Student: The target is a muconolactone isomerase domain-containing protein from Actinomycetes, possibly just one domain of it.

Its sequence is: MAPHPGTTQTFMVVGTLRDDTDLAEFAALREDEHKQLEVLRSQGKIGAHYVSPARRTTFVEIVATDQEQVAETLATLPFARFFDADLYPLAPPDAR

The starting minibinder, of 81 residues, is: SREERERDAITILYFILQGFPDGKERILALLARVAPGDPEIRRFRRELSRIEQDDGFRIYELMEEYRRALARALPRIEAAT

A model of the two together, with the target as the first chain:
């Protein structure tokens, strides 16, 4: 069944840096990654972002209609090939 | 192995640089706290303080130059991050 058109939800994307990452290449792409993240943020596609450095893990909220759109958004990032990503659909937060 | 520890130390520090708006200052403060008496780490901190935070590749090259000193601090870096 297709998702409702135009309905967005938030996904938590948990990215873990691959052990075989070429650190020199990773470092060289830093500015390109930051620029693309700014583009995505200006489009409303990215929310909160957290890191766990000792675990080499990032946590980023992505706003999309479905998991396929999350994957498309992630694929635009220069860092996409360096991370293993797990996607978690998030329930809407409670009203206060 | 030594090479794995060197890579691990650099990876963790680079995650801090990448993941926080003030990542360079966080790295400097962390190393001052976990390795205050290491003269090679003090030299690394002095050199790092002269590199602009957006010059990530230059910072990475500096980390590689000091990889052995950073690896010595790895257990304390891991515990603090």
């Amino acid at each position: 069944m297709a998702p409702h058109p135009g309905t967005t939800q938030t996904f938590m994307v948990v990215g873990t840096l691959r052990d075989d990452t070429d650190l020199a290449e990773f470092a060289a792409l830093r500015e390109d990654e930051h620029k693309q993240l700014e583009v995505l943020r200006s489009q409303g596609k990215i929310g909160a972002h957290y890191v766990s450095p000792a675990r080499r893990t990032t946590f980023v909220e992505i706003v999309a209609t479905d998991q396929e759109q999350v994957a498309e958004t992630l694929a635009t990032l220069p860092f996409a090939r360096f991370f293993d990503a797990d996607l978690y659909p998030l329930a809407p937060p409670d009203a206060r | 192995s030594r090479e794995e520890r060197e890579r691990d130390a650099i990876t963790i520090l680079y995650f801090i640089l990448q993941g926080f708006p003030d990542g360079k200052e966080r790295i400097l403060a962390l190393l001052a706290r976990v390795a205050p008496g290491d003269p090679e780490i003090r030299r690394f901190r002095r050199e790092l303080s002269r590199i602009e935070q957006d010059d990530g590749f230059r910072i990475y090259e500096l980390m590689e130059e000091y990889r052995r000193a950073l690896a010595r601090a790895l257990p304390r870096i891991e515990a603090a991050t």

Where does the binder sit?

Tutor: Mainly its first and fourth helices lie against a site formed by the target's helical stretch from Leu23 to His34, the segment from Val51 to Thr58, and nearby residues such as Leu17 and Phe79. All structures and binding outcomes here are computed, not measured.

Student: What does Y14L do, in the binder's first helix?

Tutor: Predicted binding is greatly improved, and this mutant becomes the reference. Tyr14 lies against the target's Phe26, Ala27 and Arg30, whereas leucine trades Arg30 for Leu23. The binder's Gln18 shifts its side-chain contact from target His34 to Phe26, and its Phe20 backbone gains a hydrogen bond to target Arg30. A compact aliphatic residue may fit this nonpolar patch better and let its neighbours settle.

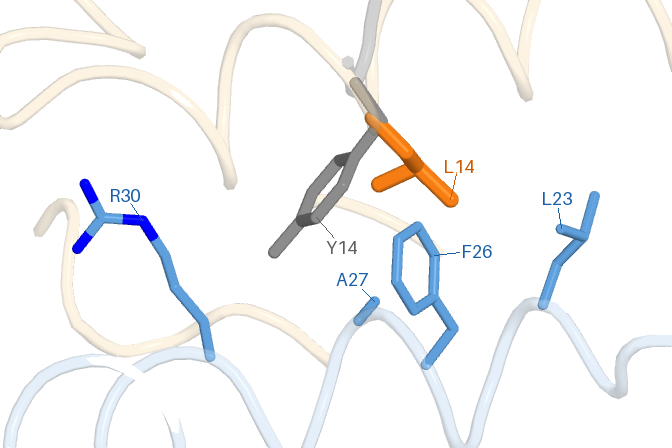
Y14L, with the old side chain gray, the new one orange, and target Leu23, Phe26, Ala27 and Arg30 blue. Dashes in these pictures mark polar contacts in a single prediction; the discussion ignores those that don't recur across predictions.

Student: And F15M, next door?

Tutor: Predicted affinity decreases sharply, and no reliable pose emerges. Phe15 nestles among target residues including Leu17, Pro53, Arg56 and Phe83. Flexible methionine probably cannot fill that space as a rigid ring does.

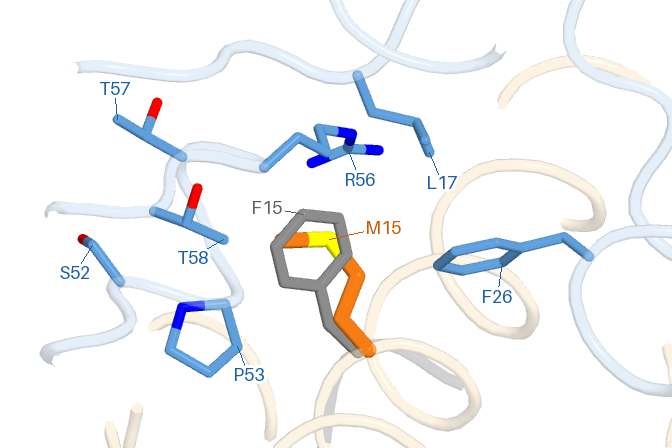
F15M laid onto the reference pose, near target Leu17, Pro53 and Arg56.

Student: What about Q18L+Q53A?

Tutor: Predicted binding is essentially unchanged. In the first helix, Leu18 loses glutamine's hydrogen bond to the target's Phe26 backbone but still touches Phe26, Arg30 and Phe79, and adds Ala27, which may compensate. In a binder loop, Ala53 largely lets go of target Arg30.

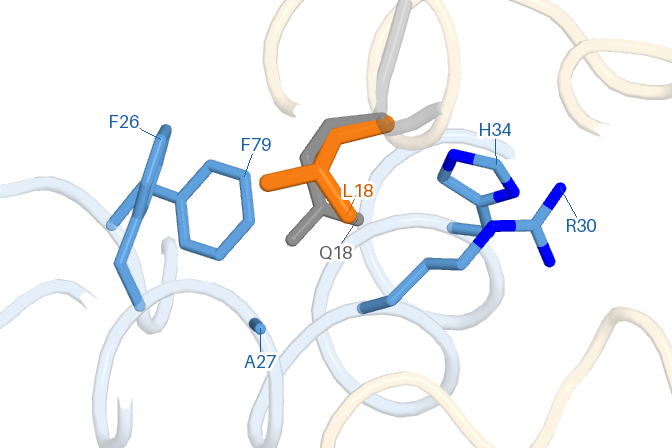
Q18L among target Phe26, Ala27, Arg30, His34 and Phe79.

Student: And Q18L+F57L?

Tutor: This pair is predicted to be tolerated, without a gain. Leu18 stays against target Phe26 and Phe79. In the fourth helix, Leu57 covers target Ala24 and Ala28 just as phenylalanine does, so that ring seems dispensable.

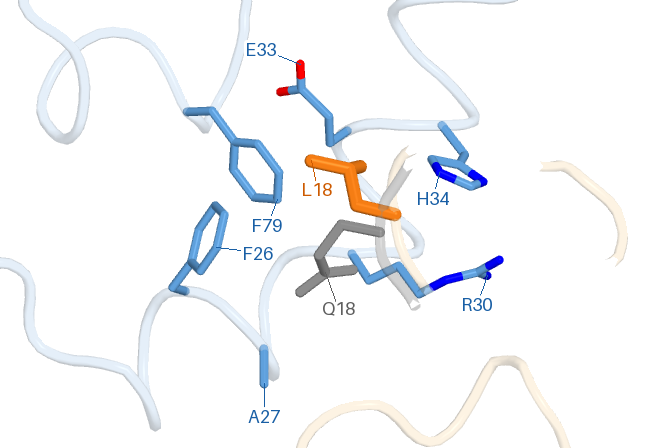
Q18L beside target Phe26, Arg30, His34 and Phe79.

Student: How does G19S+E78V fare?

Tutor: It is predicted to bind more weakly. Gly19 only grazes target His49 and Val51, while serine presses against Val51. Binder position 78 hardly reaches target Ala54 either way, and the binder's Asp54 loses touch with target Glu31. Crowding by serine is plausible, but the two mutations cannot be separated.

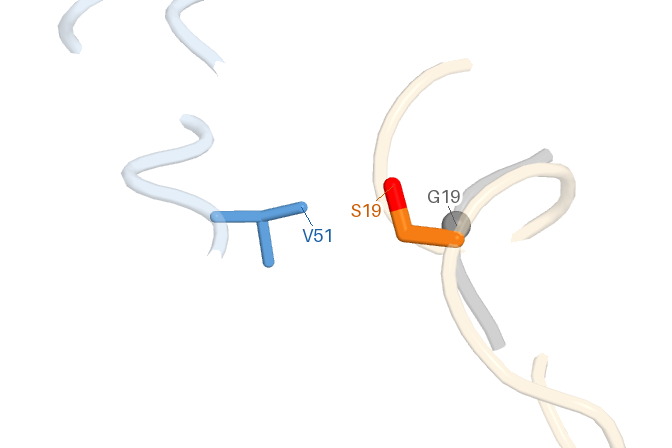
G19S next to target Val51.

Student: What happens with R7V+I12L?

Tutor: Predicted binding is greatly reduced, leaving no dependable pose. Arg7 hydrogen-bonds to the backbone of target Asp19 and Thr21, which valine's side chain cannot do. Ile12 rests on target Pro53 and Ala54, where leucine's different branching may fit poorly. Either first-helix mutation could be responsible.

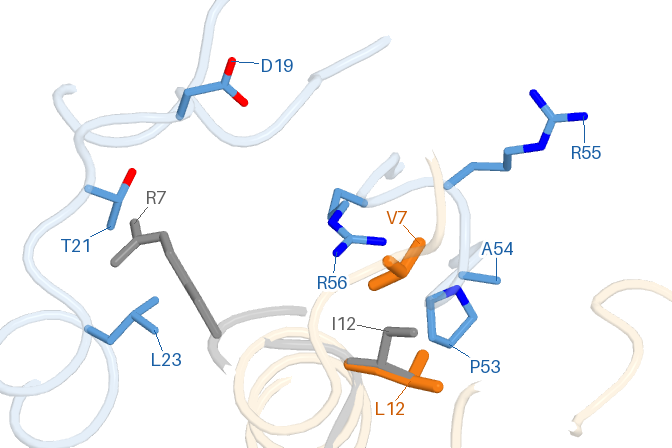
R7V+I12L laid onto the reference pose, near target Asp19, Thr21, Pro53 and Ala54.

Student: What does Q18Y do?

Tutor: Predicted affinity stays about level. Tyrosine gives up the hydrogen bond to the target's Phe26 backbone, forms others with His49 and Thr58, and reaches Glu33 and Val51. The new contacts may merely offset the cost of accommodating the ring.

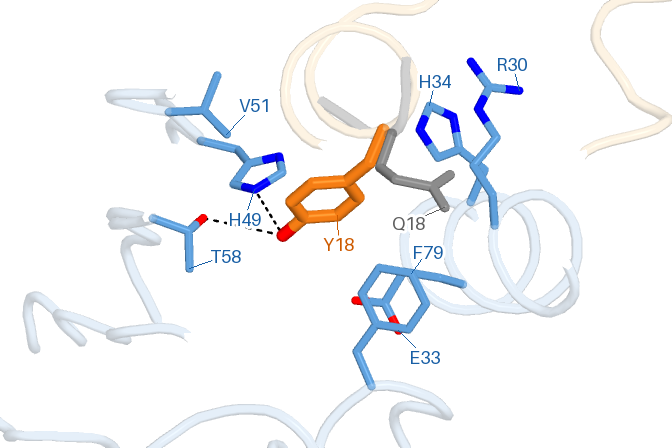
Q18Y among target Glu33, His49, Val51, Thr58 and Phe79.

Student: And Y60I, in the fourth helix?

Tutor: It is predicted to be very damaging. Isoleucine touches the same target residues as tyrosine, Leu23, Ala24 and Ala27, but binder Phe57 loses target Ala24 and binder Gln18 loses target Phe26. The broad ring may seat the binder against this helix in a way a short, branched side chain cannot.

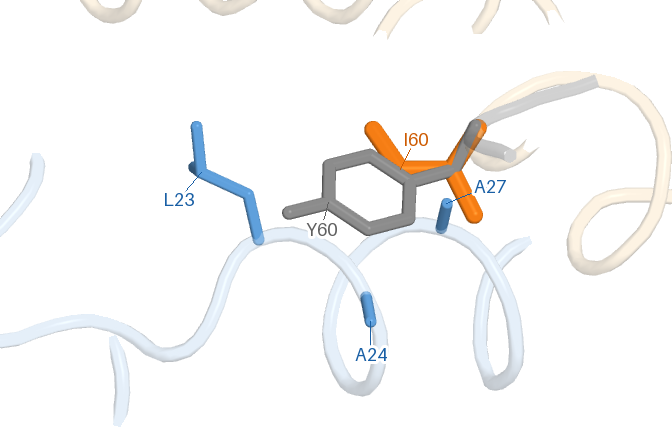
Y60I against target Leu23, Ala24 and Ala27.

Student: How about Q53L?

Tutor: There is no appreciable change in predicted binding. Leucine leans on target Arg30 as glutamine does, suggesting the amide contributes little.

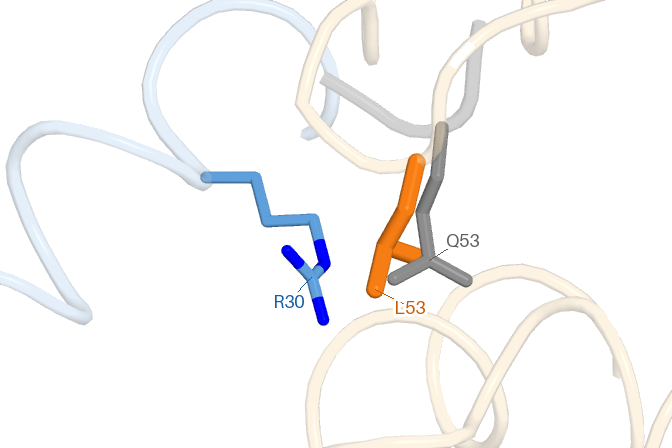
Q53L beside target Arg30.

Student: What about F20S, in the loop after the first helix?

Tutor: Predicted affinity decreases. Serine loses the ring's contact with target Val51 and the backbone hydrogen bond to target Arg30, and binder Gln18 comes away from target Phe26. The bulky nonpolar side chain probably holds this loop in place.

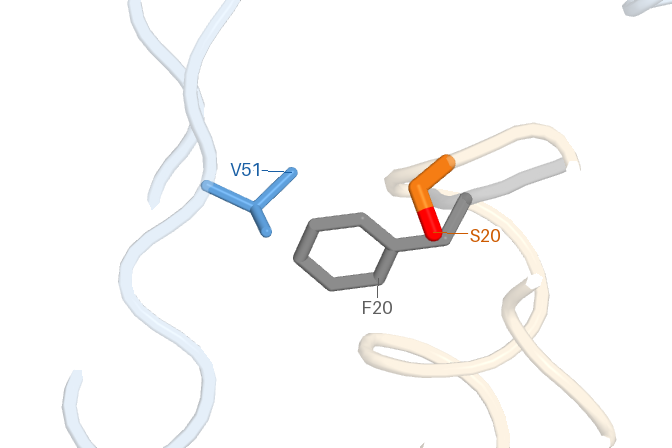
F20S near target Val51.

Student: And D54S?

Tutor: Predicted binding is much the same. Either residue in this binder loop touches target Glu31. Removing a negative charge beside glutamate might ease repulsion, but binder Gln18 also loses its hydrogen bond to target Phe26, and no net benefit appears.

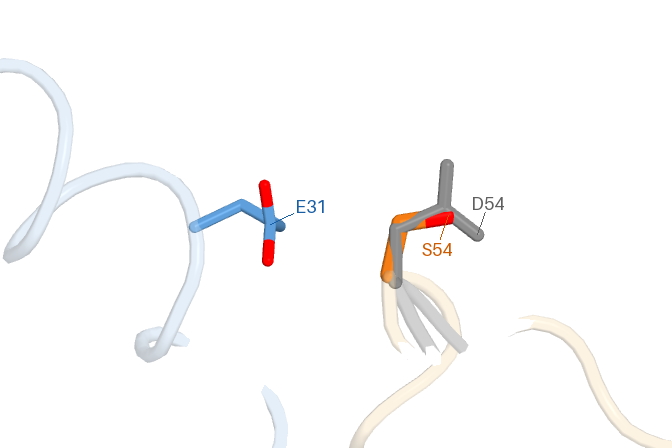
D54S beside target Glu31.

Student: What comes of Q53W?

Tutor: It is predicted to be tolerated, but no more. Tryptophan keeps the contact with target Arg30, and both its backbone and that of binder Pro21 gain hydrogen bonds to that arginine. Binder Asp54 sits near the like-charged target Glu31, possibly cancelling any gain.

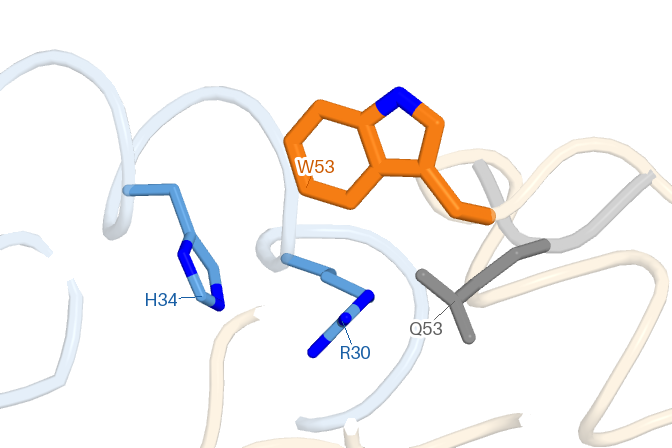
Q53W with target Arg30 and His34.

Student: And Q53R+F57L?

Tutor: This mutant is predicted to bind more tightly and becomes the reference, with Y14L retained. Arg53 swaps packing against target Arg30 for a backbone hydrogen bond, and binder Pro21 bonds to Arg30 too. Leu57 still covers target Ala24 and Ala28, while binder Leu14 leaves target Ala27 and binder Asp54 stops resting on target Glu31. Similar hydrogen bonds bring no benefit with Q53W, so the contacts don't fully explain the gain, and neither mutation alone can take the credit.

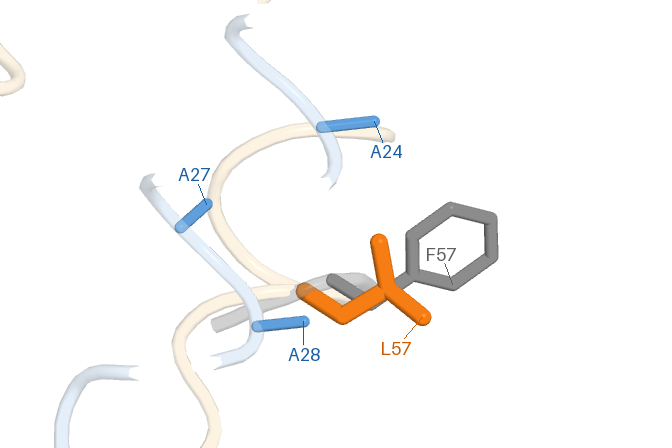
F57L against target Ala24, Ala27 and Ala28.

Student: What does Y60Q do to this reference?

Tutor: Predicted affinity decreases steeply, and the binder's placement becomes uncertain. Polar glutamine is presumably a poor cover for target Leu23, Ala24 and Ala27. Since isoleucine also fares badly, tyrosine's size and flat shape seem to matter beyond hydrophobicity.

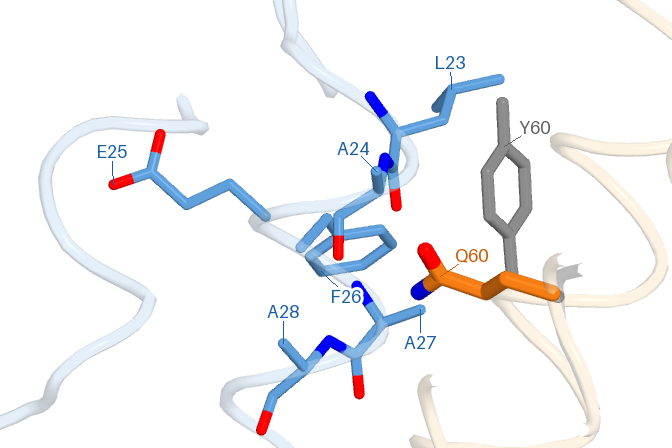
Y60Q laid onto the reference pose, near target Leu23, Ala24 and Ala27.

Student: How does D8K+F15M behave?

Tutor: It is predicted to bind far more weakly, and in a different pose. Asp8 forms a salt bridge with target Arg56, whereas Lys8 finds no lasting partner. Met15 lies on target Tyr88 and Leu90, away from phenylalanine's pocket. Charge reversal may hurt, but F15M is already very damaging in the earlier prediction, so lysine's share is unclear.

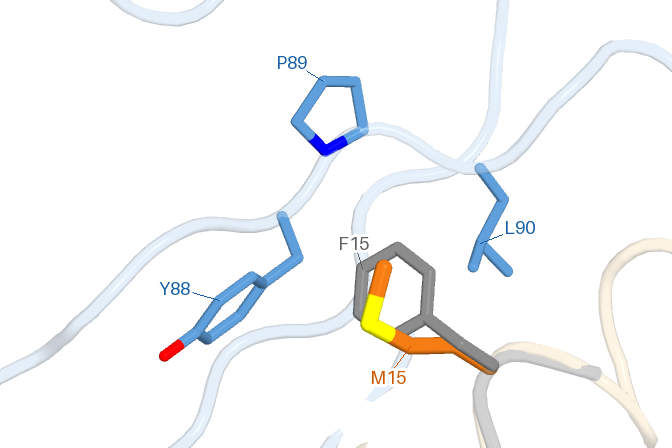
F15M with the old binder laid onto the new pose, near target Tyr88, Pro89 and Leu90.

Student: And F15E?

Tutor: Predicted binding is severely reduced, with no trustworthy pose. Glutamate would bring a charge into the space the ring fills between target Leu17, Pro53 and Phe83. Together with methionine's result, this suggests the pocket wants a large aromatic group.

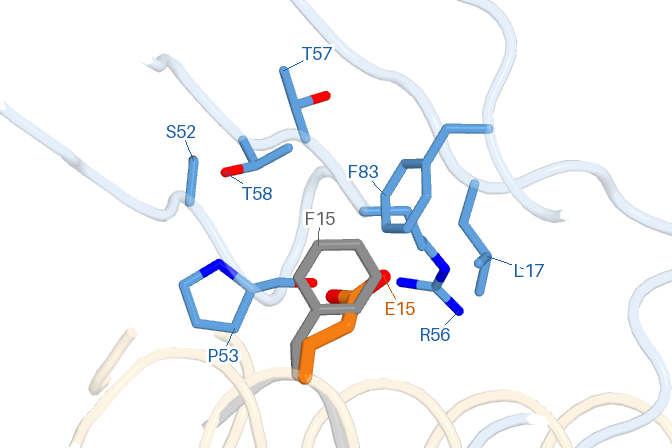
F15E laid onto the reference pose, near target Leu17, Pro53, Arg56 and Phe83.

Student: What about Q18A?

Tutor: It is predicted to be highly damaging, and the pose changes. Gln18 fits against target Phe26, Arg30 and Phe79, while alanine holds no consistent contact. Leucine and tyrosine are tolerated in the previous reference, so filling this space probably matters more than glutamine's side-chain hydrogen bond.

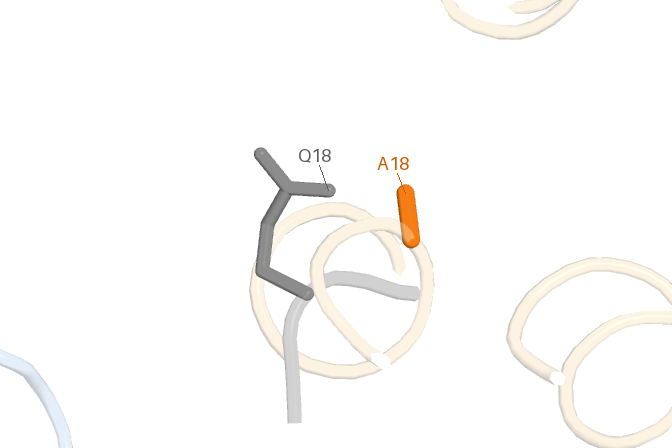
Q18A with the old binder laid onto the new pose, and no target residue close enough to draw.

Student: And D8E+L14I?

Tutor: Predicted affinity is about unchanged, so the reference stands. Glu8 only brushes target Arg56, losing the salt bridge, and Ile14 keeps target Phe26 but not Leu23. Binder Phe15 gains target Val51, which may compensate. The salt bridge appears not to be essential.

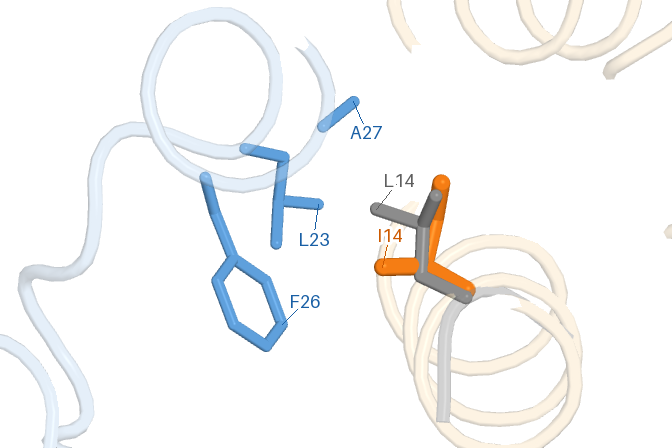
L14I beside target Leu23, Phe26 and Ala27.

Student: Which design comes out best overall?

Tutor: The one carrying Y14L+Q53R+F57L. It is predicted to bind far more tightly than the start, with a confidently modelled interface.

Its sequence is: SREERERDAITILLFILQGFPDGKERILALLARVAPGDPEIRRFRRELSRIERDDGLRIYELMEEYRRALARALPRIEAAT

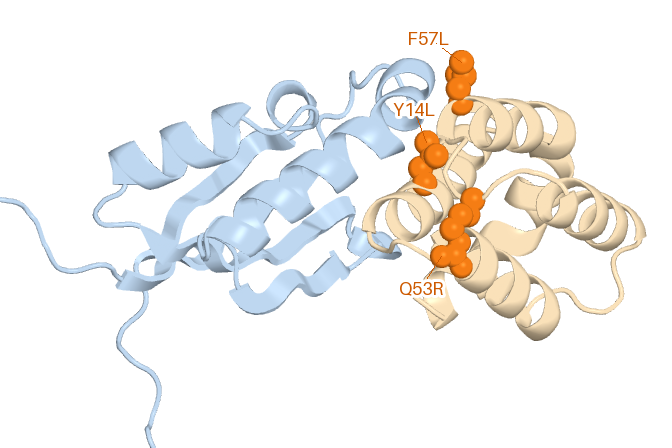
The whole final complex, with the target pale blue, the binder pale orange, and the side chains of Y14L+Q53R+F57L as orange spheres.

Student: So what does this target want from a binder?

Tutor: The predictions favor aromatic anchors: Phe15 in the pocket by target Leu17, Pro53 and Phe83, and Tyr60 across target Leu23, Ala24 and Ala27. They favor an aliphatic residue over tyrosine at binder position 14, a side chain large enough to reach target Phe26 and Phe79 at 18, and Phe20 against target Val51. Arg53 with Leu57 is favored as a pair, although binder positions 53 and 54 are fairly permissive.

They also support keeping the binder's Arg7, Ile12 and Gly19, though that evidence comes only from paired mutations. An acidic residue at position 8 is the cautious choice opposite target Arg56. Above all, they argue against trading the ring at 15 or 60 for a nonaromatic side chain, or shrinking 18 to alanine, and less strongly against serine at 20.